Changing a nanobody against a KOW domain-containing protein

The target is a KOW domain-containing protein from Burkholderiaceae.

Target sequence: MASKSGDEVKVGDTLIVGFNGGIAQVKALRPYQGQLLELMGEGTQIASFHGTPAEMTLCAKSVFNVA

Starting nanobody, numbered sequentially along the chain: QVQLVESGGGLVQAGGSLRLSCAASGRISSNYAIGWFRQAPGKEREIVGAINNAGGRTYYADSVRGRVTISRDYAQNTVYLQMNSLKPEDTAVYYCAALDPSLITSEEDYIGTSYWGQGTQVTVSS

Predicted structure:
């Protein structure tokens, strides 16, 4: 039931996701610096996760469910 | 289950204007954006701009910034691309597509695009 905006997600958070069996724990975060930043919002981050090569862009102010 | 259909393309003289439409026939998640793309013969498809489905934020590529505007009509479930000061270099097939920003981790990689339309031709004569 918990949630965070994408800019508030921290390393170690476990997100409810559409891959890796439905949950993934954040391993690292880096800033999104691509050309769509103004669309996505300041503070947008790219997350990598334990146990999977998948990455996910956490748009600032979008809401993500935290297990 | 979502279809995007482009319309409004045609032949126009350089310096002219044209408005393209992207009509959606279904629900698109509020976390998506609608993007406009174009592809000239022999070139790779490139983004023209995008609008956030929920918040109305926009992005424009440097090659068109100041000459194009993207807007929405929520009642008609339609996104518009208004193009002004058209140049022969703007000649291309124009496409709209839904973007899932959570899948876009590279400046040059639009893996998260889906629901591509068939495109509408824009031809700008000199």

All structures and binding effects described here come from computational prediction, not from experiments.

Q: What does Pro101Leu/Glu107Asp do in the binder's CDR3?

A: It is predicted to boost binding greatly and becomes the template for what follows. Proline rests against the target's Met40 and Cys59, while leucine also reaches Leu39, suiting this hydrophobic patch. Asp107 trades glutamate's contact with target Gly34 for one with Gln35, and still hydrogen-bonds there. The trial cannot divide the credit.

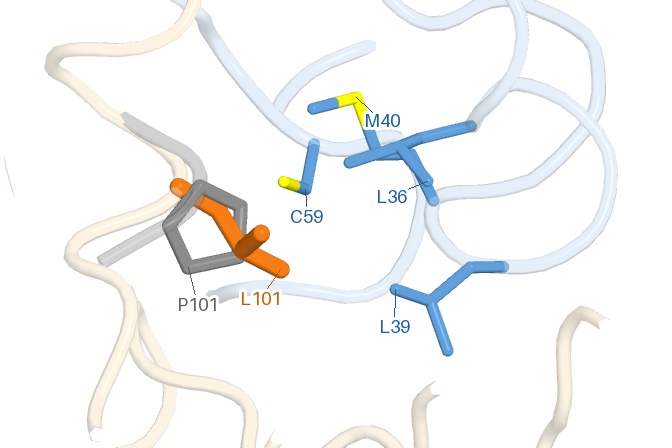
Pro101Leu beside target Leu36, Leu39, Met40 and Cys59, with the old side chain gray, the new orange and target residues blue. Throughout, dashed lines are the polar contacts of just the one model drawn; the discussion ignores those that don't recur across predictions.

Q: How does Ala33Arg/Arg57Ala, spanning CDR1 and CDR2, fare?

A: It scores below the template, which stays. Ala33 grazes target Leu39, whereas Arg33 only brushes Lys61 and Ser62. Ala57 gives up arginine's packing and hydrogen bond with Leu39, and binder Asn52 loses that residue too. Although binder Asp107 gains target Gly34, the looser hold on Leu39 may be the cost.

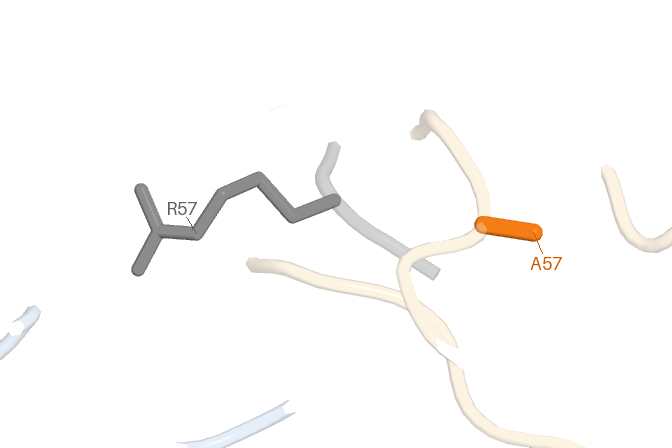
Arg57Ala, with the old binder laid onto the new pose and no target residue close enough to draw.

Q: What follows from Leu101Ala in CDR3?

A: The predicted effect is strongly negative, so leucine stays. Where leucine nestles against target Leu39, Met40 and Cys59, alanine merely skims Met40, Thr57 and Cys59. A methyl group seems too small for this patch.

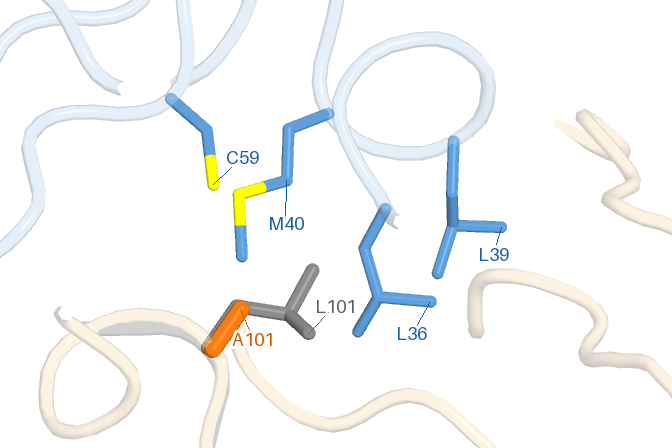
Leu101Ala near target Leu36, Leu39, Met40 and Cys59.

Q: And Ile104Phe, farther along CDR3?

A: This is predicted to diminish binding and is dropped. Both residues lie against target Leu36 and Met40 and hydrogen-bond to Thr57 through their backbone. However, binder Arg57 loses its bond to the target's Leu39 backbone, so the bulkier ring may shift the fit.

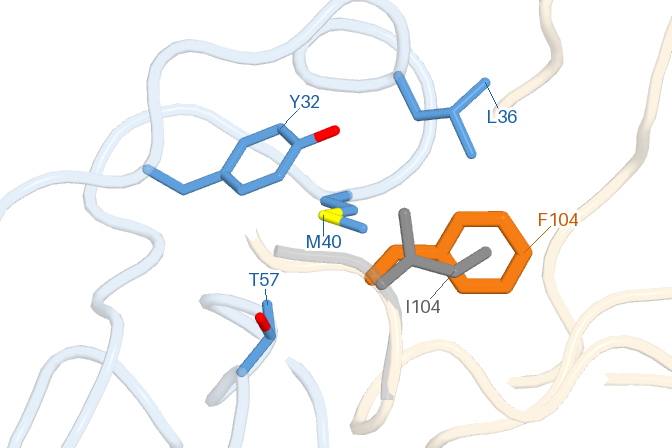
Ile104Phe among target Tyr32, Leu36, Met40 and Thr57.

Q: What comes of Thr58Ser in CDR2?

A: It is predicted to be neutral, and threonine remains. Either side chain only skirts target Glu38 and Leu39, so the missing methyl probably matters little. Binder Asp107 picks up target Gly34 to no evident benefit.

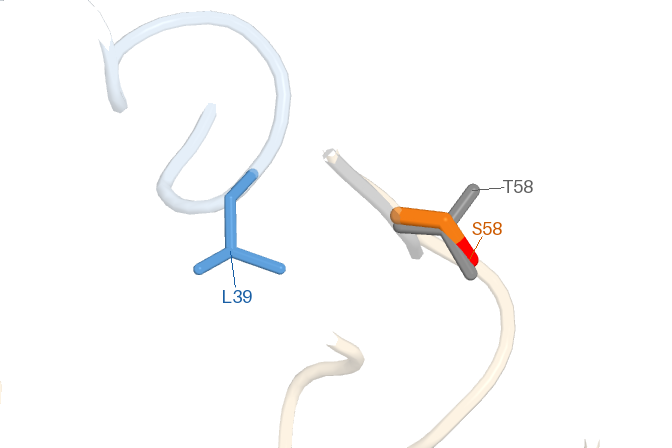
Thr58Ser beside target Leu39.

Q: How does CDR3 respond to Leu101Arg/Asp107Asn?

A: The pair scores far below the template and is discarded. The variant has no reliable predicted placement, so its contacts are unknown. Putting a charge where leucine meets target Leu39, Met40 and Cys59 is plausibly costly, but a role for Asn107, replacing the aspartate at target Gln35, cannot be excluded.

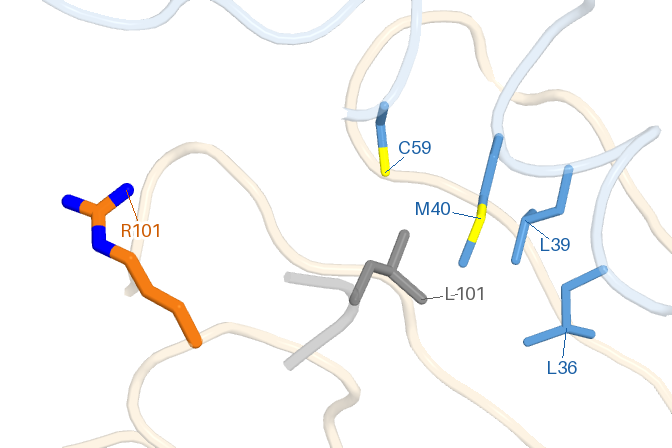
Leu101Arg, laid onto the earlier design's pose, with target Leu36, Leu39, Met40 and Cys59.

Q: What about Ser102Arg in CDR3?

A: It is predicted to be beneficial and joins the template. Arginine keeps serine's contact with target Met56 and the backbone-to-backbone hydrogen bond with Thr57, and extends to Phe64. Its long carbon chain probably suits these nonpolar strand residues. Binder Ala33 and Tyr59 also settle against target Leu39.

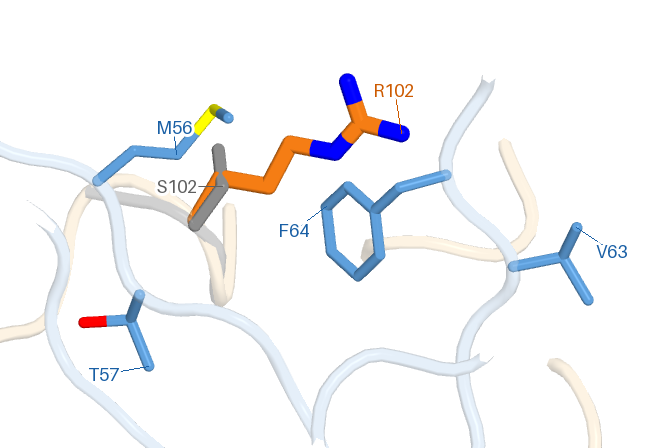
Ser102Arg with target Met56, Thr57, Val63 and Phe64.

Q: What is the effect of Gly55Asp in CDR2?

A: It scores level with the template and is not kept. Glycine has no lasting contact, and aspartate just brushes target Lys61. Opposite charges attract, but so glancing an encounter probably adds little.

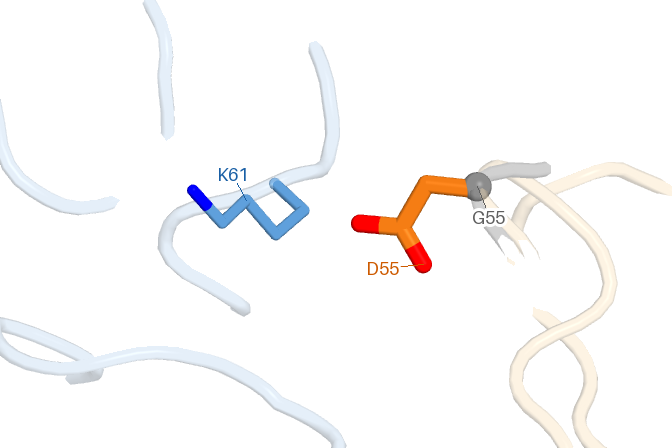
Gly55Asp near target Lys61.

Q: Where does Leu101Phe/Arg102Gln, in CDR3, stand?

A: It is predicted to diminish binding sharply, and the template holds. Phenylalanine meets target Leu39, Met40 and Cys59, as leucine does. Glutamine keeps Met56 and the Thr57 backbone bond but loses Phe64. Binder Ala33 and Tyr59 leave target Leu39, while binder Asn31 gains a hydrogen bond to Ser62. Either the ring's bulk or glutamine's shorter reach could be responsible.

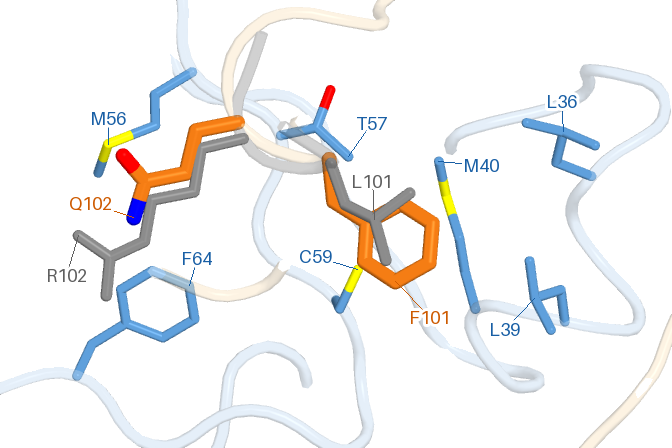
Leu101Phe/Arg102Gln with target Leu39, Met40, Met56, Thr57, Cys59 and Phe64.

Q: What happens with Asn52Asp in CDR2?

A: The predicted effect is negligible, so asparagine stays. Both residues lean on target Leu39, and their similar shapes may count for more here than the added charge.

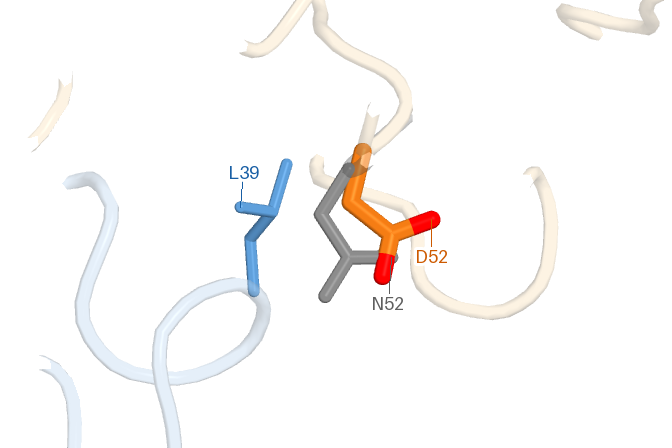
Asn52Asp beside target Leu39.

Q: How about Thr58Gln, in the same loop?

A: This is predicted to be neutral and is left out. Like threonine and serine, glutamine hardly meets target Glu38 and Leu39, suggesting a peripheral position.

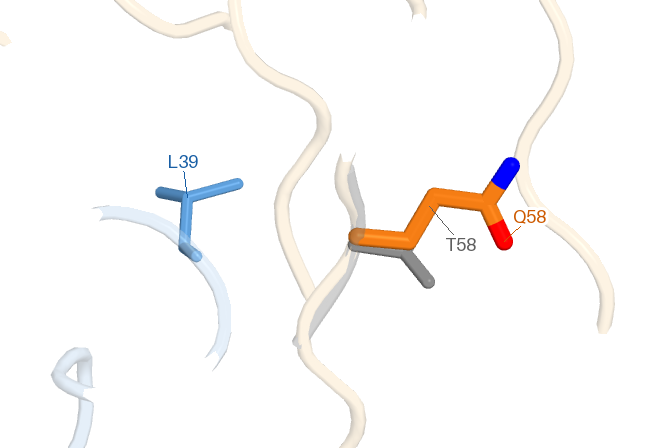
Thr58Gln beside target Leu39.

Q: How does Ala33Lys/Leu101Ile, in CDR1 and CDR3, compare?

A: It is predicted to be severely deleterious and is dropped. In the template, both positions touch target Leu39, and Leu101 also covers Met40 and Cys59. The variant's placement is too uncertain to interpret. Lysine's length and charge, isoleucine's different branching, or both may disturb this hydrophobic cluster.

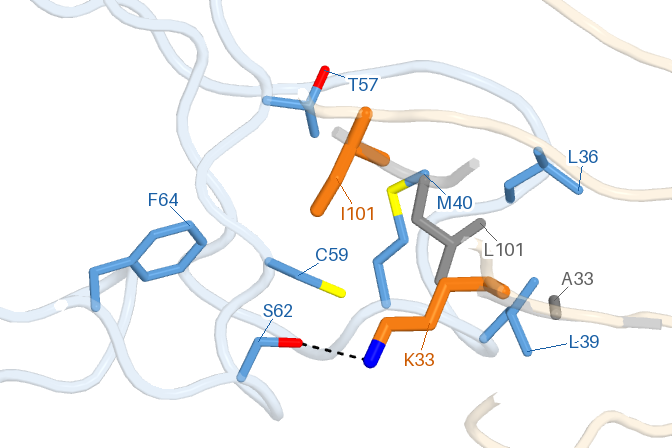
Ala33Lys/Leu101Ile with target Leu36, Leu39, Met40, Cys59, Ser62 and Phe64.

Q: What results from Arg102Gly/Ile104Glu in CDR3?

A: The predicted effect is heavily negative, leaving the template as it is. No dependable binding arrangement emerges. Glycine removes the side chain lying on target Met56 and Phe64, and glutamate puts a charge where isoleucine meets Leu36 and Met40. Either could unsettle the loop's backbone bonds to target Thr57.

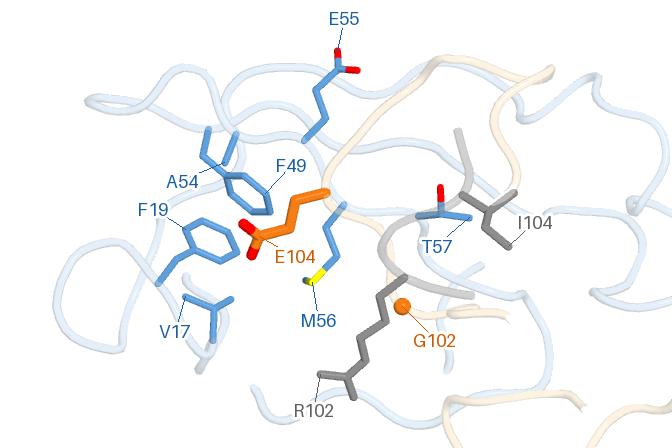
Arg102Gly/Ile104Glu, laid onto the earlier design's pose, with target Val17, Phe19, Phe49, Glu55, Met56 and Thr57.

Q: What does Thr105Leu bring to CDR3?

A: It scores about the same as the template and is not adopted. Threonine touches target Ile46, and leucine adds Glu55 and Met56. Broader contact alone is apparently not enough here.

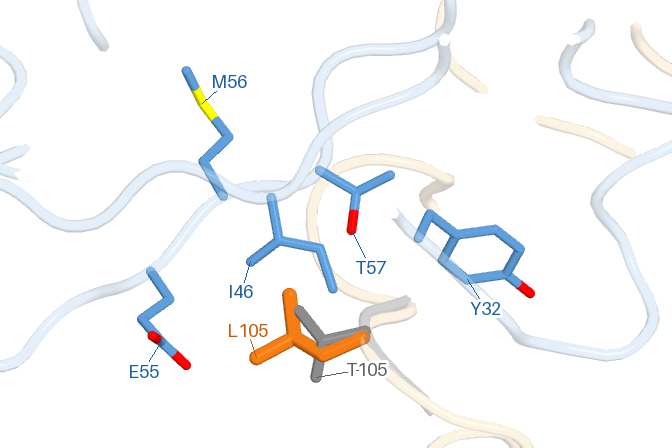
Thr105Leu among target Tyr32, Ile46, Glu55, Met56 and Thr57.

Q: And Tyr110Val, late in CDR3?

A: It scores above the template and is carried forward. Tyrosine hydrogen-bonds to target Gln35 and rests on both Gln35 and Leu36, whereas valine keeps only Leu36. A compact nonpolar group suits a leucine neighbor, but the contacts do not explain the gain.

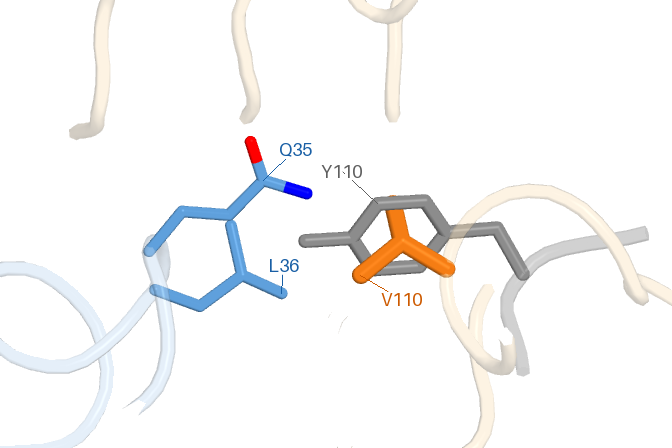
Tyr110Val beside target Gln35 and Leu36.

Q: What does Leu101Ile do by itself in CDR3?

A: It is predicted to diminish binding, so leucine remains. Isoleucine holds target Met40 and Cys59 but misses Leu39, which binder Ala33 and Tyr59 also lose. Branching nearer the backbone probably limits its reach. The drop is milder than with Ala33Lys/Leu101Ile, hinting that lysine added harm, though the template has since changed.

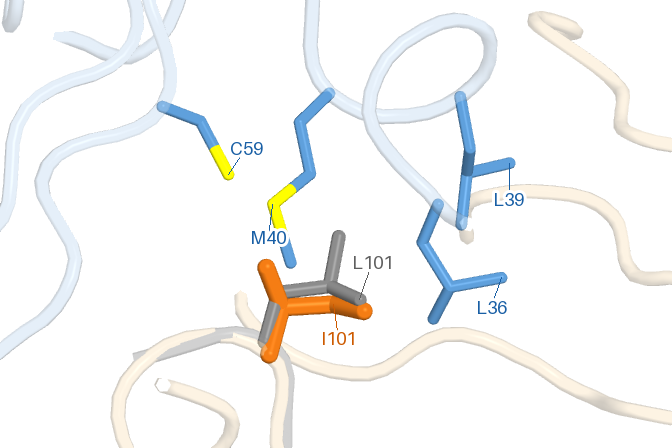
Leu101Ile near target Leu36, Leu39, Met40 and Cys59.

Q: And Leu101Val at that position?

A: The predicted effect is negative, and the template is unchanged. Valine likewise keeps target Met40 and Cys59 without reaching Leu39. Binder Ala50 gains that contact, but Ala33 and Tyr59 lose it, and Tyr59 also loses its hydrogen bond to target Gln35. Leucine's particular length and shape seem to matter.

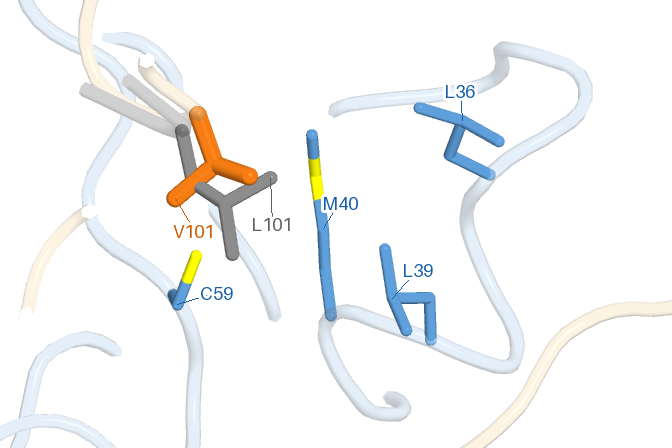
Leu101Val near target Leu36, Leu39, Met40 and Cys59.

Q: How does Tyr59Thr/Thr105Trp, across CDR2 and CDR3, turn out?

A: It scores far below the template and is set aside. Thr59 retains target Glu38 and Leu39, hydrogen-bonding to Glu38, but forfeits tyrosine's contacts with Gln35 and Leu36. Trp105 adds target Glu55 to Ile46. Binder Ala33 and Arg57 stop resting on Leu39, and Val110 leaves Leu36. Removing one ring or adding the other could cause this loosening.

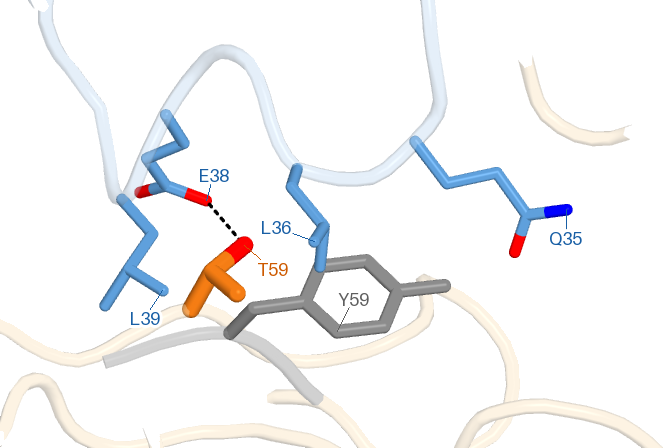
Tyr59Thr with target Gln35, Leu36, Glu38 and Leu39.

Q: What does Asn31Met/Thr105Gln do in CDR1 and CDR3?

A: It is predicted to boost binding and becomes the template. Asn31 has no stable partner, whereas methionine's flexible nonpolar chain lies against target Ser62 and Phe64. Gln105 keeps target Ile46, adds Glu55 and hydrogen-bonds to Thr57, which leucine's side chain cannot do. Binder Asn52 also gains a bond to the target's Leu39 backbone. Neither change is tested alone, so either may supply the benefit.

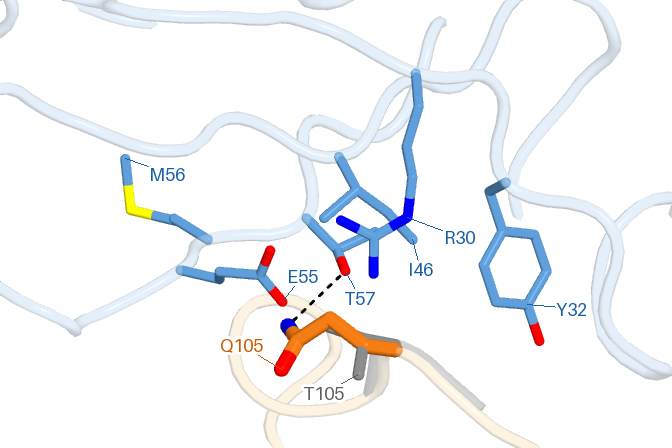
Thr105Gln among target Arg30, Tyr32, Ile46, Glu55, Met56 and Thr57.

The best design overall carries Asn31Met/Pro101Leu/Ser102Arg/Thr105Gln/Glu107Asp/Tyr110Val. It scores far above the starting nanobody, with a confidently predicted interface.

Final sequence: QVQLVESGGGLVQAGGSLRLSCAASGRISSMYAIGWFRQAPGKEREIVGAINNAGGRTYYADSVRGRVTISRDYAQNTVYLQMNSLKPEDTAVYYCAALDLRLIQSDEDVIGTSYWGQGTQVTVSS

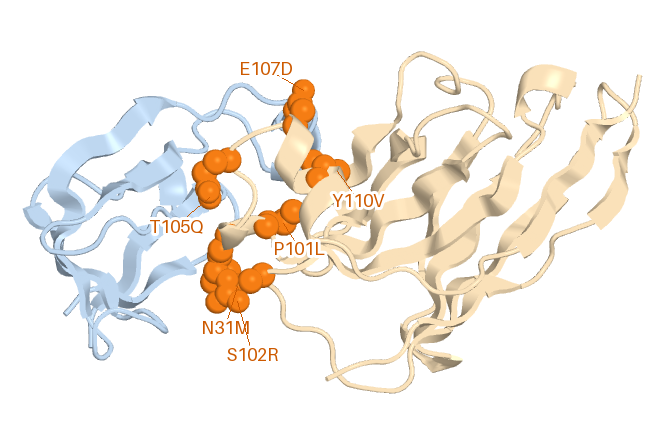
The final complex, with the target pale blue, the binder pale orange and side chains differing from the start as orange spheres.

So what does this target want? The predictions favor close nonpolar packing around its Leu36 and its helical Leu39 and Met40. On the binder, that means leucine at 101, isoleucine over phenylalanine at 104, and valine over tyrosine at 110. Binder Ala33, Asn52, Arg57 and Tyr59 complete the cover on Leu39, and framework Arg65 forms a salt bridge with target Glu38.

Along the target's strands, the predictions favor a long arginine at binder position 102, lying on Met56, with the backbones of 102 and 104 bonded to Thr57. Methionine at 31 and glutamine at 105 are favored as a pair, and Asp107 bonds to the target's Gln35 backbone. Positions 55 and 58 appear indifferent to the changes tried.

The predictions argue against shrinking or rebranching Leu101 and against loosening the hold on target Leu39. Charges at binder positions 33, 101 or 104, and the loss of Arg57 or Tyr59, also look unfavorable, though each is seen only alongside another change.